User: A tyrosine on one strand of my target, an SH3 domain-containing protein from Streptomyces, meets both a helix and a loop of a 64-residue minibinder.

The target is: MGAGIATAPTASAASLPKSCIPAYGVPNKATEAVNLRSGPGTKYKSLGILSKGTRFTPSCMTKGASWLYGKVGNGPNKGKNGWVYGAYMKQAV

The starting binder is: QSREEIIRLIRMRNAVDKRIRRRIRAAAGPAAGAAVPPEPEIDENSPLRELLFRIQLRLNRLLQ

In silico complex, binder last:
Amino acid sequence: MGAGIATAPTASAASLPKSCIPAYGVPNKATEAVNLRSGPGTKYKSLGILSKGTRFTPSCMTKGASWLYGKVGNGPNKGKNGWVYGAYMKQAV
Amino acid sequence: QSREEIIRLIRMRNAVDKRIRRRIRAAAGPAAGAAVPPEPEIDENSPLRELLFRIQLRLNRLLQ
């Protein structure tokens, strides 16, 4: 009788990619409604939608800032980490 | 002196960001009024994207 193989799904796809470039950690605001995605691209599933005005603090980005990785600061998705399309983010000043 | 450079870099970053956003919206076409705007794939190596990248890196170093 073989020992059971314990496979726990730990499929957090929000892990940092190899080329994730550090970004300064000042808060941003969404300028449009925007997907919070599990990875940097439209092929990654949406974890939720951040409404216009939602705060988001990036910690890294893809080259050229197409996608920003960070933490949601308010709203229904507060506290989640994920990727947002960078063109719809603006530094909150 | 470095405070002035930071302010200048933020202004430059914002200007480049606005131009990139304008190009993304133009590439998305007539998606006006969509609940969630399109996320078109954009050439990461364009001169404006390279400039944004360099500004972000310099700001990171100055804000340490």
């Amino acid at each position: 009788m073989g020992a059971g193989i314990a496979t726990a799904p730990t499929a957090s796809a929000a892990s940092l990619p190899k080329s994730c470039i550090p970004a300064y950690g000042v808060p941003n605001k969404a300028t449009e409604a925007v997907n919070l995605r599990s990875g940097p691209g439209t092929k990654y599933k949406s974890l939720g939608i951040l409404s216009k005005g939602t705060r988001f603090t990036p910690s890294c980005m893809t080259k050229g800032a197409s996608w920003l990785y960070g933490k949601v600061g308010n709203g229904p998705n507060k506290g989640k980490n994920g990727w947002v399309y960078g063109a719809y983010m603006k530094q909150a000043v | 002196q470095s405070r002035e450079e930071i302010i200048r870099l933020i202004r430059m970053r914002n200007a480049v960001d606005k131009r990139i956003r304008r190009r993304i919206r133009a590439a998305a076409g007539p998606a006006a009024g969509a609940a969630v705007p399109p996320e078109p794939e954009i050439d990461e190596n364009s001169p404006l994207r390279e400039l944004l990248f360099r500004i972000q890196l310099r700001l990171n170093r100055l804000l340490q």

How do they fit together?

Advisor: All structures and outcomes here are computed, not measured. That tyrosine is the target's Tyr85. It touches Ile24 in the binder's first helix, along with Glu39 and Pro40 in the loop that follows. The binder's second helix lies against target Ile21, Tyr24, Met61 and Gly64.

User: Compare the binder carrying Pro37Asp and Asn60Leu with the starting design: which binds the target more tightly?

Advisor: The starting design is predicted to, so it is the running best. Its loop residue Pro37 rests against target Glu32 and Tyr88, while Asn60, in the second helix, meets target Tyr24. The variant cannot be placed reliably. An aspartate near Glu32 might be repelled, but the two mutations cannot be judged separately.

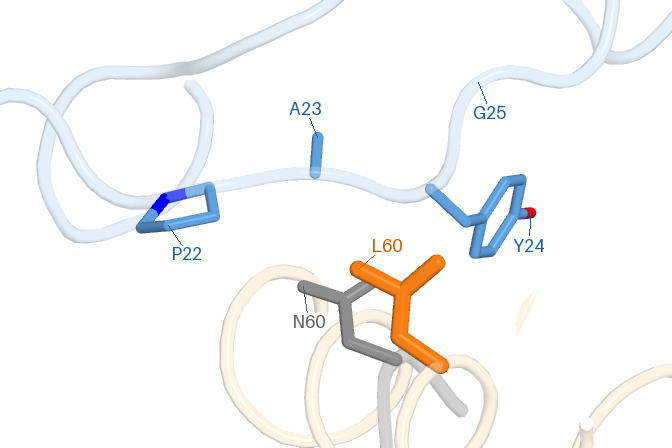
Asn60Leu, with the variant laid onto the earlier pose, shows the old side chain in gray, the new in orange, and target Pro22, Ala23, Tyr24 and Gly25 in blue. Throughout, dashed lines are the polar contacts of just the one model drawn; the text goes by what most predictions agree on, which may be fewer bonds.

User: What does Leu63Met do to the strength of the complex?

Advisor: Nothing notable is predicted, and leucine stays. Neither side chain keeps a steady hold on the target from this end of the second helix, although binder Arg49 gains a contact with target Ala87.

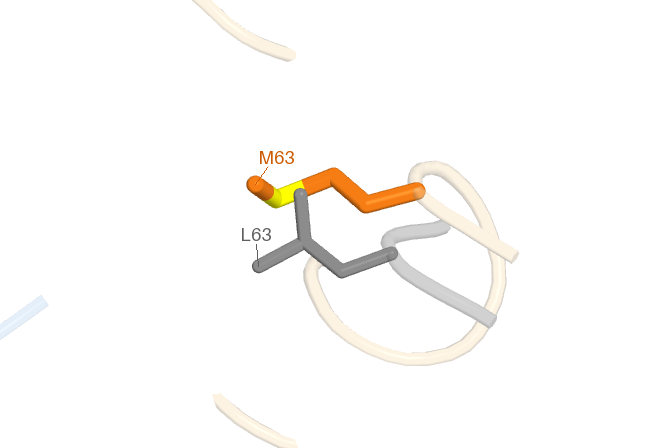
Leu63Met, with the old binder laid onto the new pose and no target residue near enough to draw.

User: Predict the outcome of Ile20Arg on complex formation.

Advisor: Complex formation is predicted to be strongly favoured, making this the running best. Ile20, in the first helix, has no consistent partner, whereas arginine reaches target Ala87. The pose also shifts: binder Ile10 meets target Gln91 and Val93, binder Asn14 hydrogen-bonds to the Gln91 backbone, and binder Ile24 leaves Ala87. The gain may owe much to this reseating of the helix.

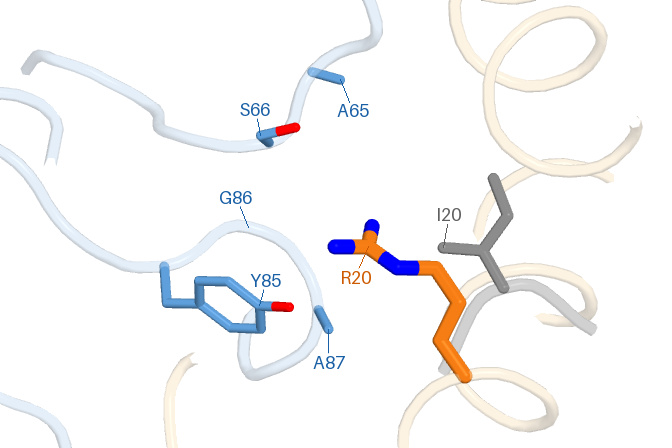
Ile20Arg beside target Ala65, Ser66, Tyr85, Gly86 and Ala87.

User: Tell me if Val36Ile with Leu52Ile compromises binding.

Advisor: No, predicted binding is intact, though no better, so neither is kept. In the loop, Val36 touches target Ala33, Val34, Asn35 and Ile49; isoleucine retains Ala33 and Ile49. In the second helix, Leu52 sits against target Ala65, which isoleucine only grazes. Both swaps preserve hydrophobic character, which may explain the tolerance.

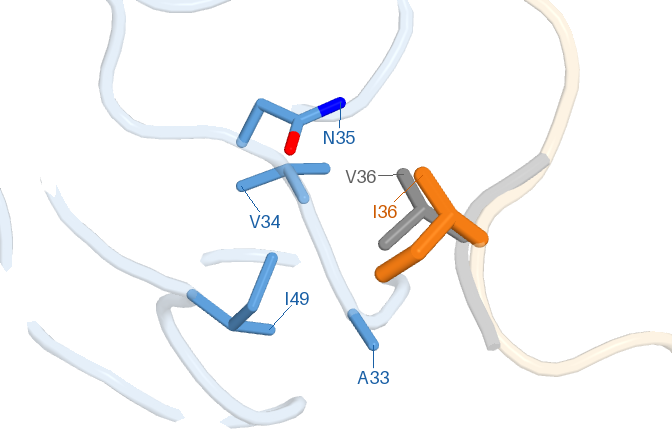
Val36Ile beside target Ala33, Val34, Asn35 and Ile49.

User: Does Glu39Arg with Pro40Gln favour binding or disfavour it?

Advisor: It heavily disfavours it in the prediction, and the running best stands. Binder Glu39 forms a salt bridge with target Arg37, hydrogen-bonds to Asn35 and nestles against Thr42, Trp67 and Tyr85. Binder Pro40 lies on Tyr85 and bonds to it through the backbone. No dependable arrangement emerges for the variant. Arginine facing Arg37 plausibly causes repulsion, and losing proline may loosen the loop, but neither effect is isolated.

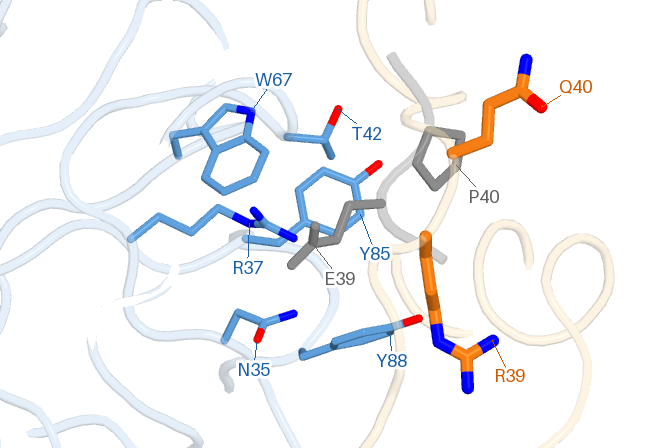
Glu39Arg and Pro40Gln among target Asn35, Arg37, Thr42, Trp67, Tyr85 and Tyr88.

User: Which binds more tightly, the Asn45Asp design or the running best?

Advisor: Neither; they look equivalent as modelled, so the mutation is not adopted. This loop position makes no lasting target contact as either an amide or an acid.

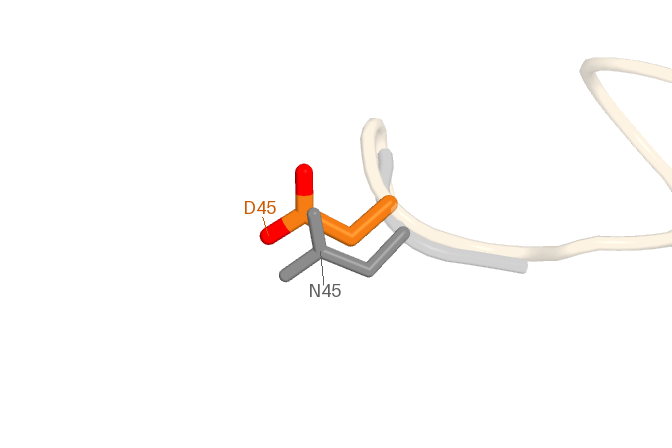
Asn45Asp, with no target residue close enough to draw.

User: What do Arg13Pro and Ile24Glu do to the strength of the complex?

Advisor: They are predicted to weaken it greatly, and both are dropped. In the first helix, Arg13 brushes target Ala65, Leu68 and Gln91, while Ile24 leans on target Tyr85 and Tyr88. The variant's placement is uncertain. Proline could disrupt the helix, and glutamate could suit those aromatic rings poorly; either or both may be responsible.

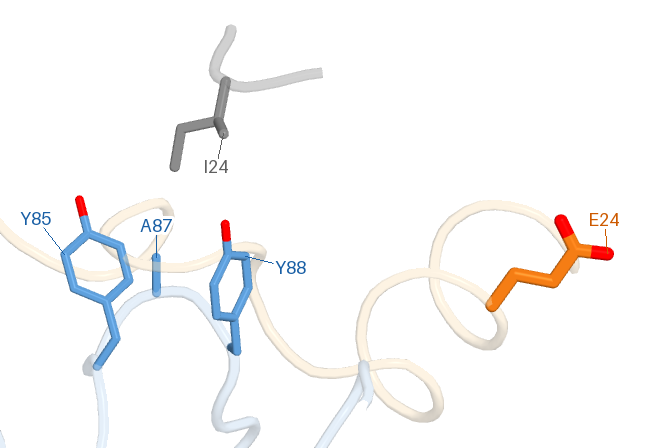
Ile24Glu, with the variant laid onto the earlier pose, beside target Tyr85, Ala87 and Tyr88.

User: Predict how Asp17Met affects complex formation.

Advisor: It is predicted to be favoured, and this design becomes the running best. Asp17, in the first helix, touches only target Ala87; methionine also reaches Ala65 and Gly86. A flexible, nonpolar chain probably suits these small residues better than a carboxylate, which is costly to shield from water. Elsewhere, binder Arg13 and Leu52 gain contacts with target Gln91 and Gly64 respectively, while binder Gln56 loses its hydrogen bond to the target's Tyr24 backbone.

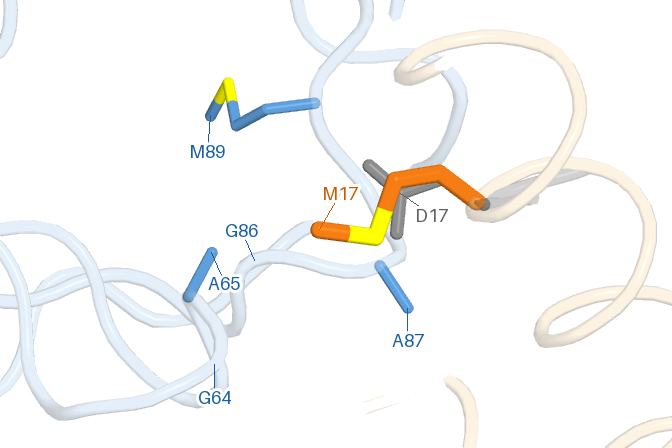
Asp17Met beside target Gly64, Ala65, Gly86, Ala87 and Met89.

User: Tell me if Pro38Val compromises binding.

Advisor: Yes, predicted binding is compromised, so proline stays. The backbone of loop residue Pro38 hydrogen-bonds to target Tyr88. Valine touches target Thr42 instead, and the binder's neighbouring Pro37 loses contact with Glu32 and Tyr88. Proline's rigid ring may hold this stretch in a shape that fits the tyrosine.

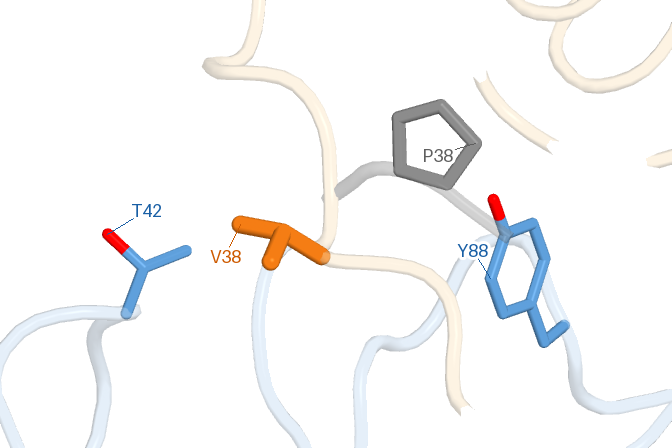
Pro38Val with target Thr42 and Tyr88.

User: Does Glu39Tyr favour binding or disfavour it?

Advisor: It is expected to disfavour it, and glutamate is retained. Tyrosine gives up the links to target Asn35 and Arg37 and settles against Glu32 and Tyr88. Binder Glu41 takes over the hydrogen bond and salt bridge, but binder Met17, Val36 and Pro37 lose contacts. The site seems to draw in an acid even at the cost of rearranging the loop.

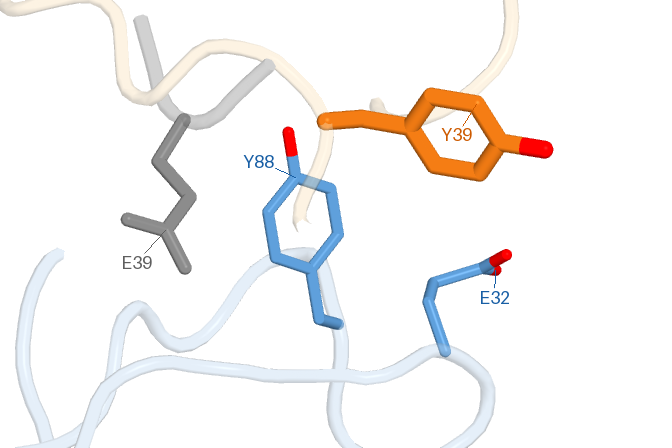
Glu39Tyr, with the old binder laid onto the new pose, beside target Glu32 and Tyr88.

User: Compare Arg11Lys with the running best: which binds more tightly?

Advisor: Neither, by prediction, so arginine remains. From the first helix it skims target Val93. Lysine keeps the positive charge and makes firmer contact there, with no evident benefit.

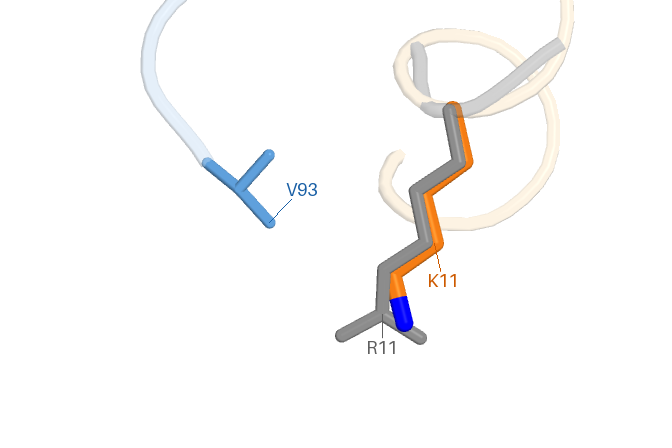
Arg11Lys beside target Val93.

User: What does Asn45Asp together with Arg49Gly do to the strength of the complex?

Advisor: The pair strengthens the modelled complex, and both join the running best. Loop position 45, previously without a partner, now forms a salt bridge with target Lys63. In the second helix, Arg49 hydrogen-bonds to the Lys63 backbone, whereas glycine only lightly touches Lys63 and Gly64. Binder Glu44 gains hydrogen bonds to target Thr62 and the Gly64 backbone, and binder Arg13 to target Gln91.

Since Asn45Asp alone makes no difference in the earlier design, removing the bulky, positive arginine may let the acidic loop approach Lys63. Arg49Gly is not tested alone, so its share is unknown.

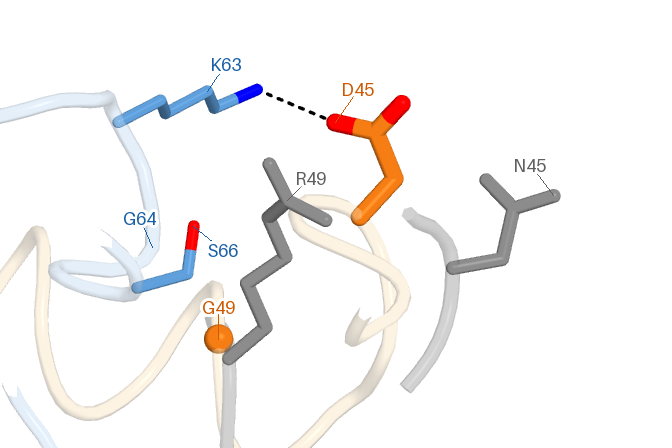
Arg49Gly and Asn45Asp beside target Lys63, Gly64 and Ser66.

User: Predict the outcome of Ile7Val on complex formation.

Advisor: It is predicted to leave complex formation unaffected and is not carried forward. Early in the first helix, Ile7 has only a glancing contact with target Val93. Valine sits against it more fully, but this apparently matters little.

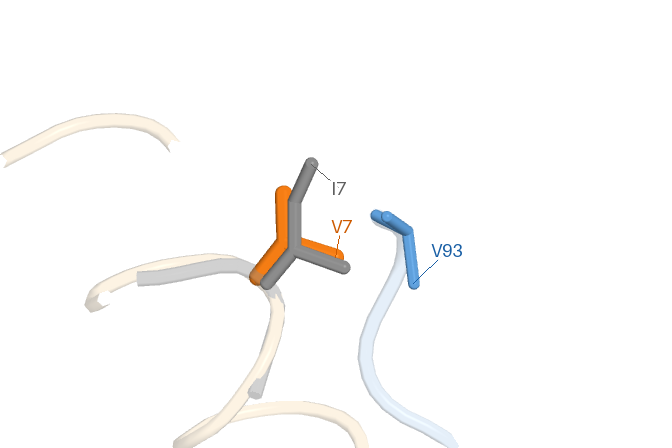
Ile7Val beside target Val93.

User: Tell me if Asn14Asp compromises binding.

Advisor: Yes, computed binding is weaker, so asparagine stays. Asn14, in the first helix, hydrogen-bonds to the target's Gln91 backbone. Aspartate is modelled as keeping that bond while adding one to the Gln91 side chain and touching Lys90, though binder Ile10 loses target Val93. These contacts do not clearly explain the decline.

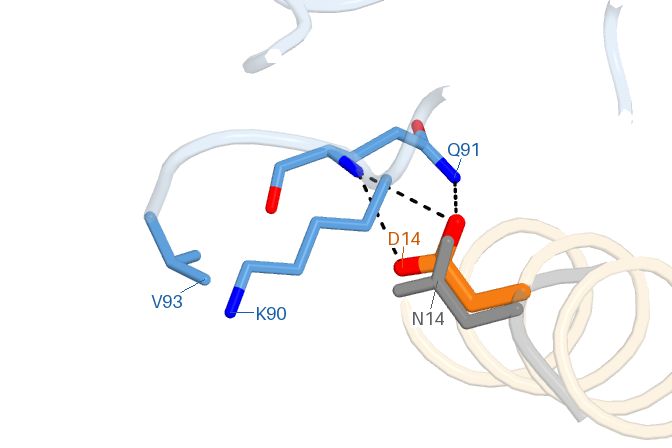
Asn14Asp beside target Lys90, Gln91 and Val93.

User: Does Met17Arg favour binding or disfavour it?

Advisor: It disfavours predicted binding, and the running best keeps methionine. In place of methionine's fit against target Ala65, Gly86 and Ala87, arginine touches Ala87 and Met89 and hydrogen-bonds to Asn28 and the backbones of Gly86 and Met89. However, binder Arg20 loses Ala87, and binder Glu44 loses its bond to target Gly64. With both aspartate and arginine trailing methionine, this patch seems to prefer an uncharged side chain.

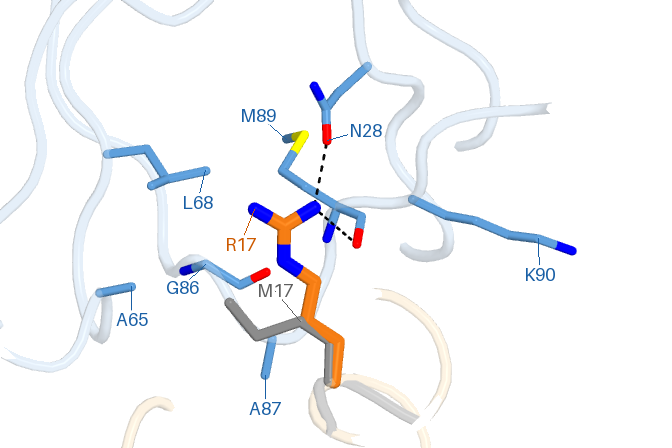
Met17Arg among target Asn28, Ala65, Gly86, Ala87 and Met89.

User: Compare the design carrying Arg20Gln and Phe53Leu with the running best: which binds more tightly?

Advisor: The new design is predicted to, and it becomes the running best. Glutamine at position 20 keeps the contact with target Ala87 but trades arginine's hydrogen bond to the Gly64 backbone for one to Tyr85. In the second helix, Leu53 meets target Ile21 and Lys63, just as phenylalanine does.

Binder Arg13 switches its hydrogen bonding from target Gln91 to the Gly86 and Met89 backbones, and binder Glu41 bonds to target Ser66. Binder Met17 and Glu44 lose target Ala65 and Thr62 respectively. The rearranged polar network may explain the gain, but neither mutation can take sole credit.

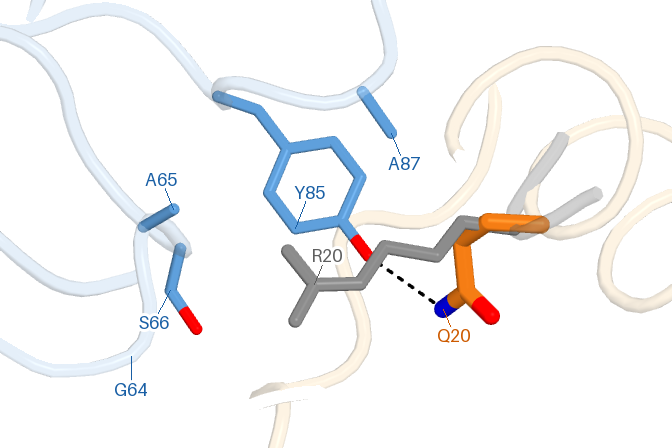
Arg20Gln beside target Gly64, Ala65, Ser66, Tyr85 and Ala87.

User: What does Asn60His do to the strength of the complex?

Advisor: It weakens the predicted complex and is set aside. Binder Asn60 now hydrogen-bonds to the target's Pro22 backbone. Histidine merely rests against Pro22, and binder Leu53 loses target Ile21. The larger ring may miss the bonding geometry and nudge the second helix.

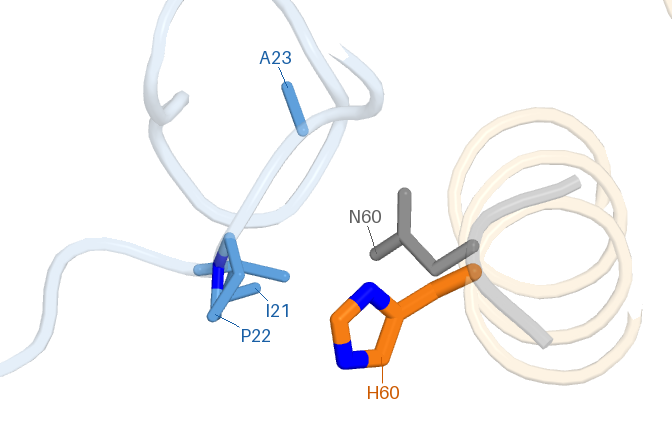
Asn60His beside target Ile21, Pro22 and Ala23.

User: Which design is best overall?

Advisor: The one carrying Asp17Met, Ile20Gln, Asn45Asp, Arg49Gly and Phe53Leu relative to the start. It is predicted to bind far better than the starting design, and its interface is modelled with confidence.

Its sequence is: QSREEIIRLIRMRNAVMKRQRRRIRAAAGPAAGAAVPPEPEIDEDSPLGELLLRIQLRLNRLLQ

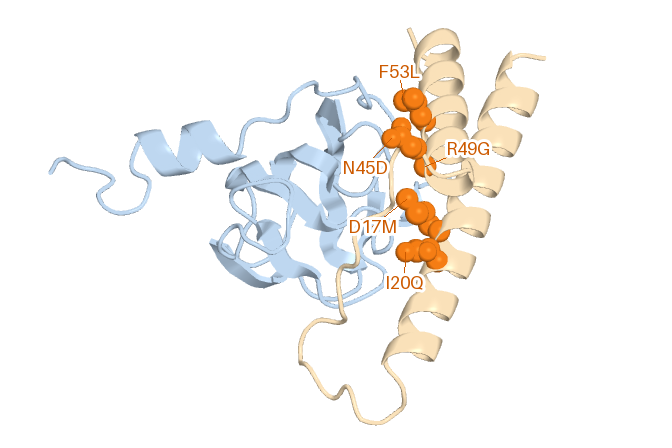
The whole final complex, with the target pale blue, the binder pale orange and the side chains that differ from the start as orange spheres.

User: What does this target want from a binder?

Advisor: The predictions favour a proline-rich loop against target Tyr85 and Tyr88, with prolines at binder positions 37, 38 and 40 and glutamate at 39 facing target Asn35 and Arg37. Along the first helix, they favour nonpolar Met17 against target Gly86 and Ala87, hydrophobic Ile24 against the tyrosines, and a long polar side chain at 20, with Arg13 and Asn14 bonding to the target's backbone.

Near target Lys63, they favour binder Asp45 together with Gly49. Further along the second helix, the preferred design has a hydrophobic residue at 53 and a small amide at 60. Conservative swaps at binder positions 7, 11, 36, 52 and 63 change little.

The predictions argue against a charge at binder position 17, aspartate at 14, histidine at 60, and giving up Pro38 or Glu39. Proline at 13, glutamine at 40, leucine at 60 and acids at 24 or 37 also look risky, though the evidence against them comes only from paired mutations.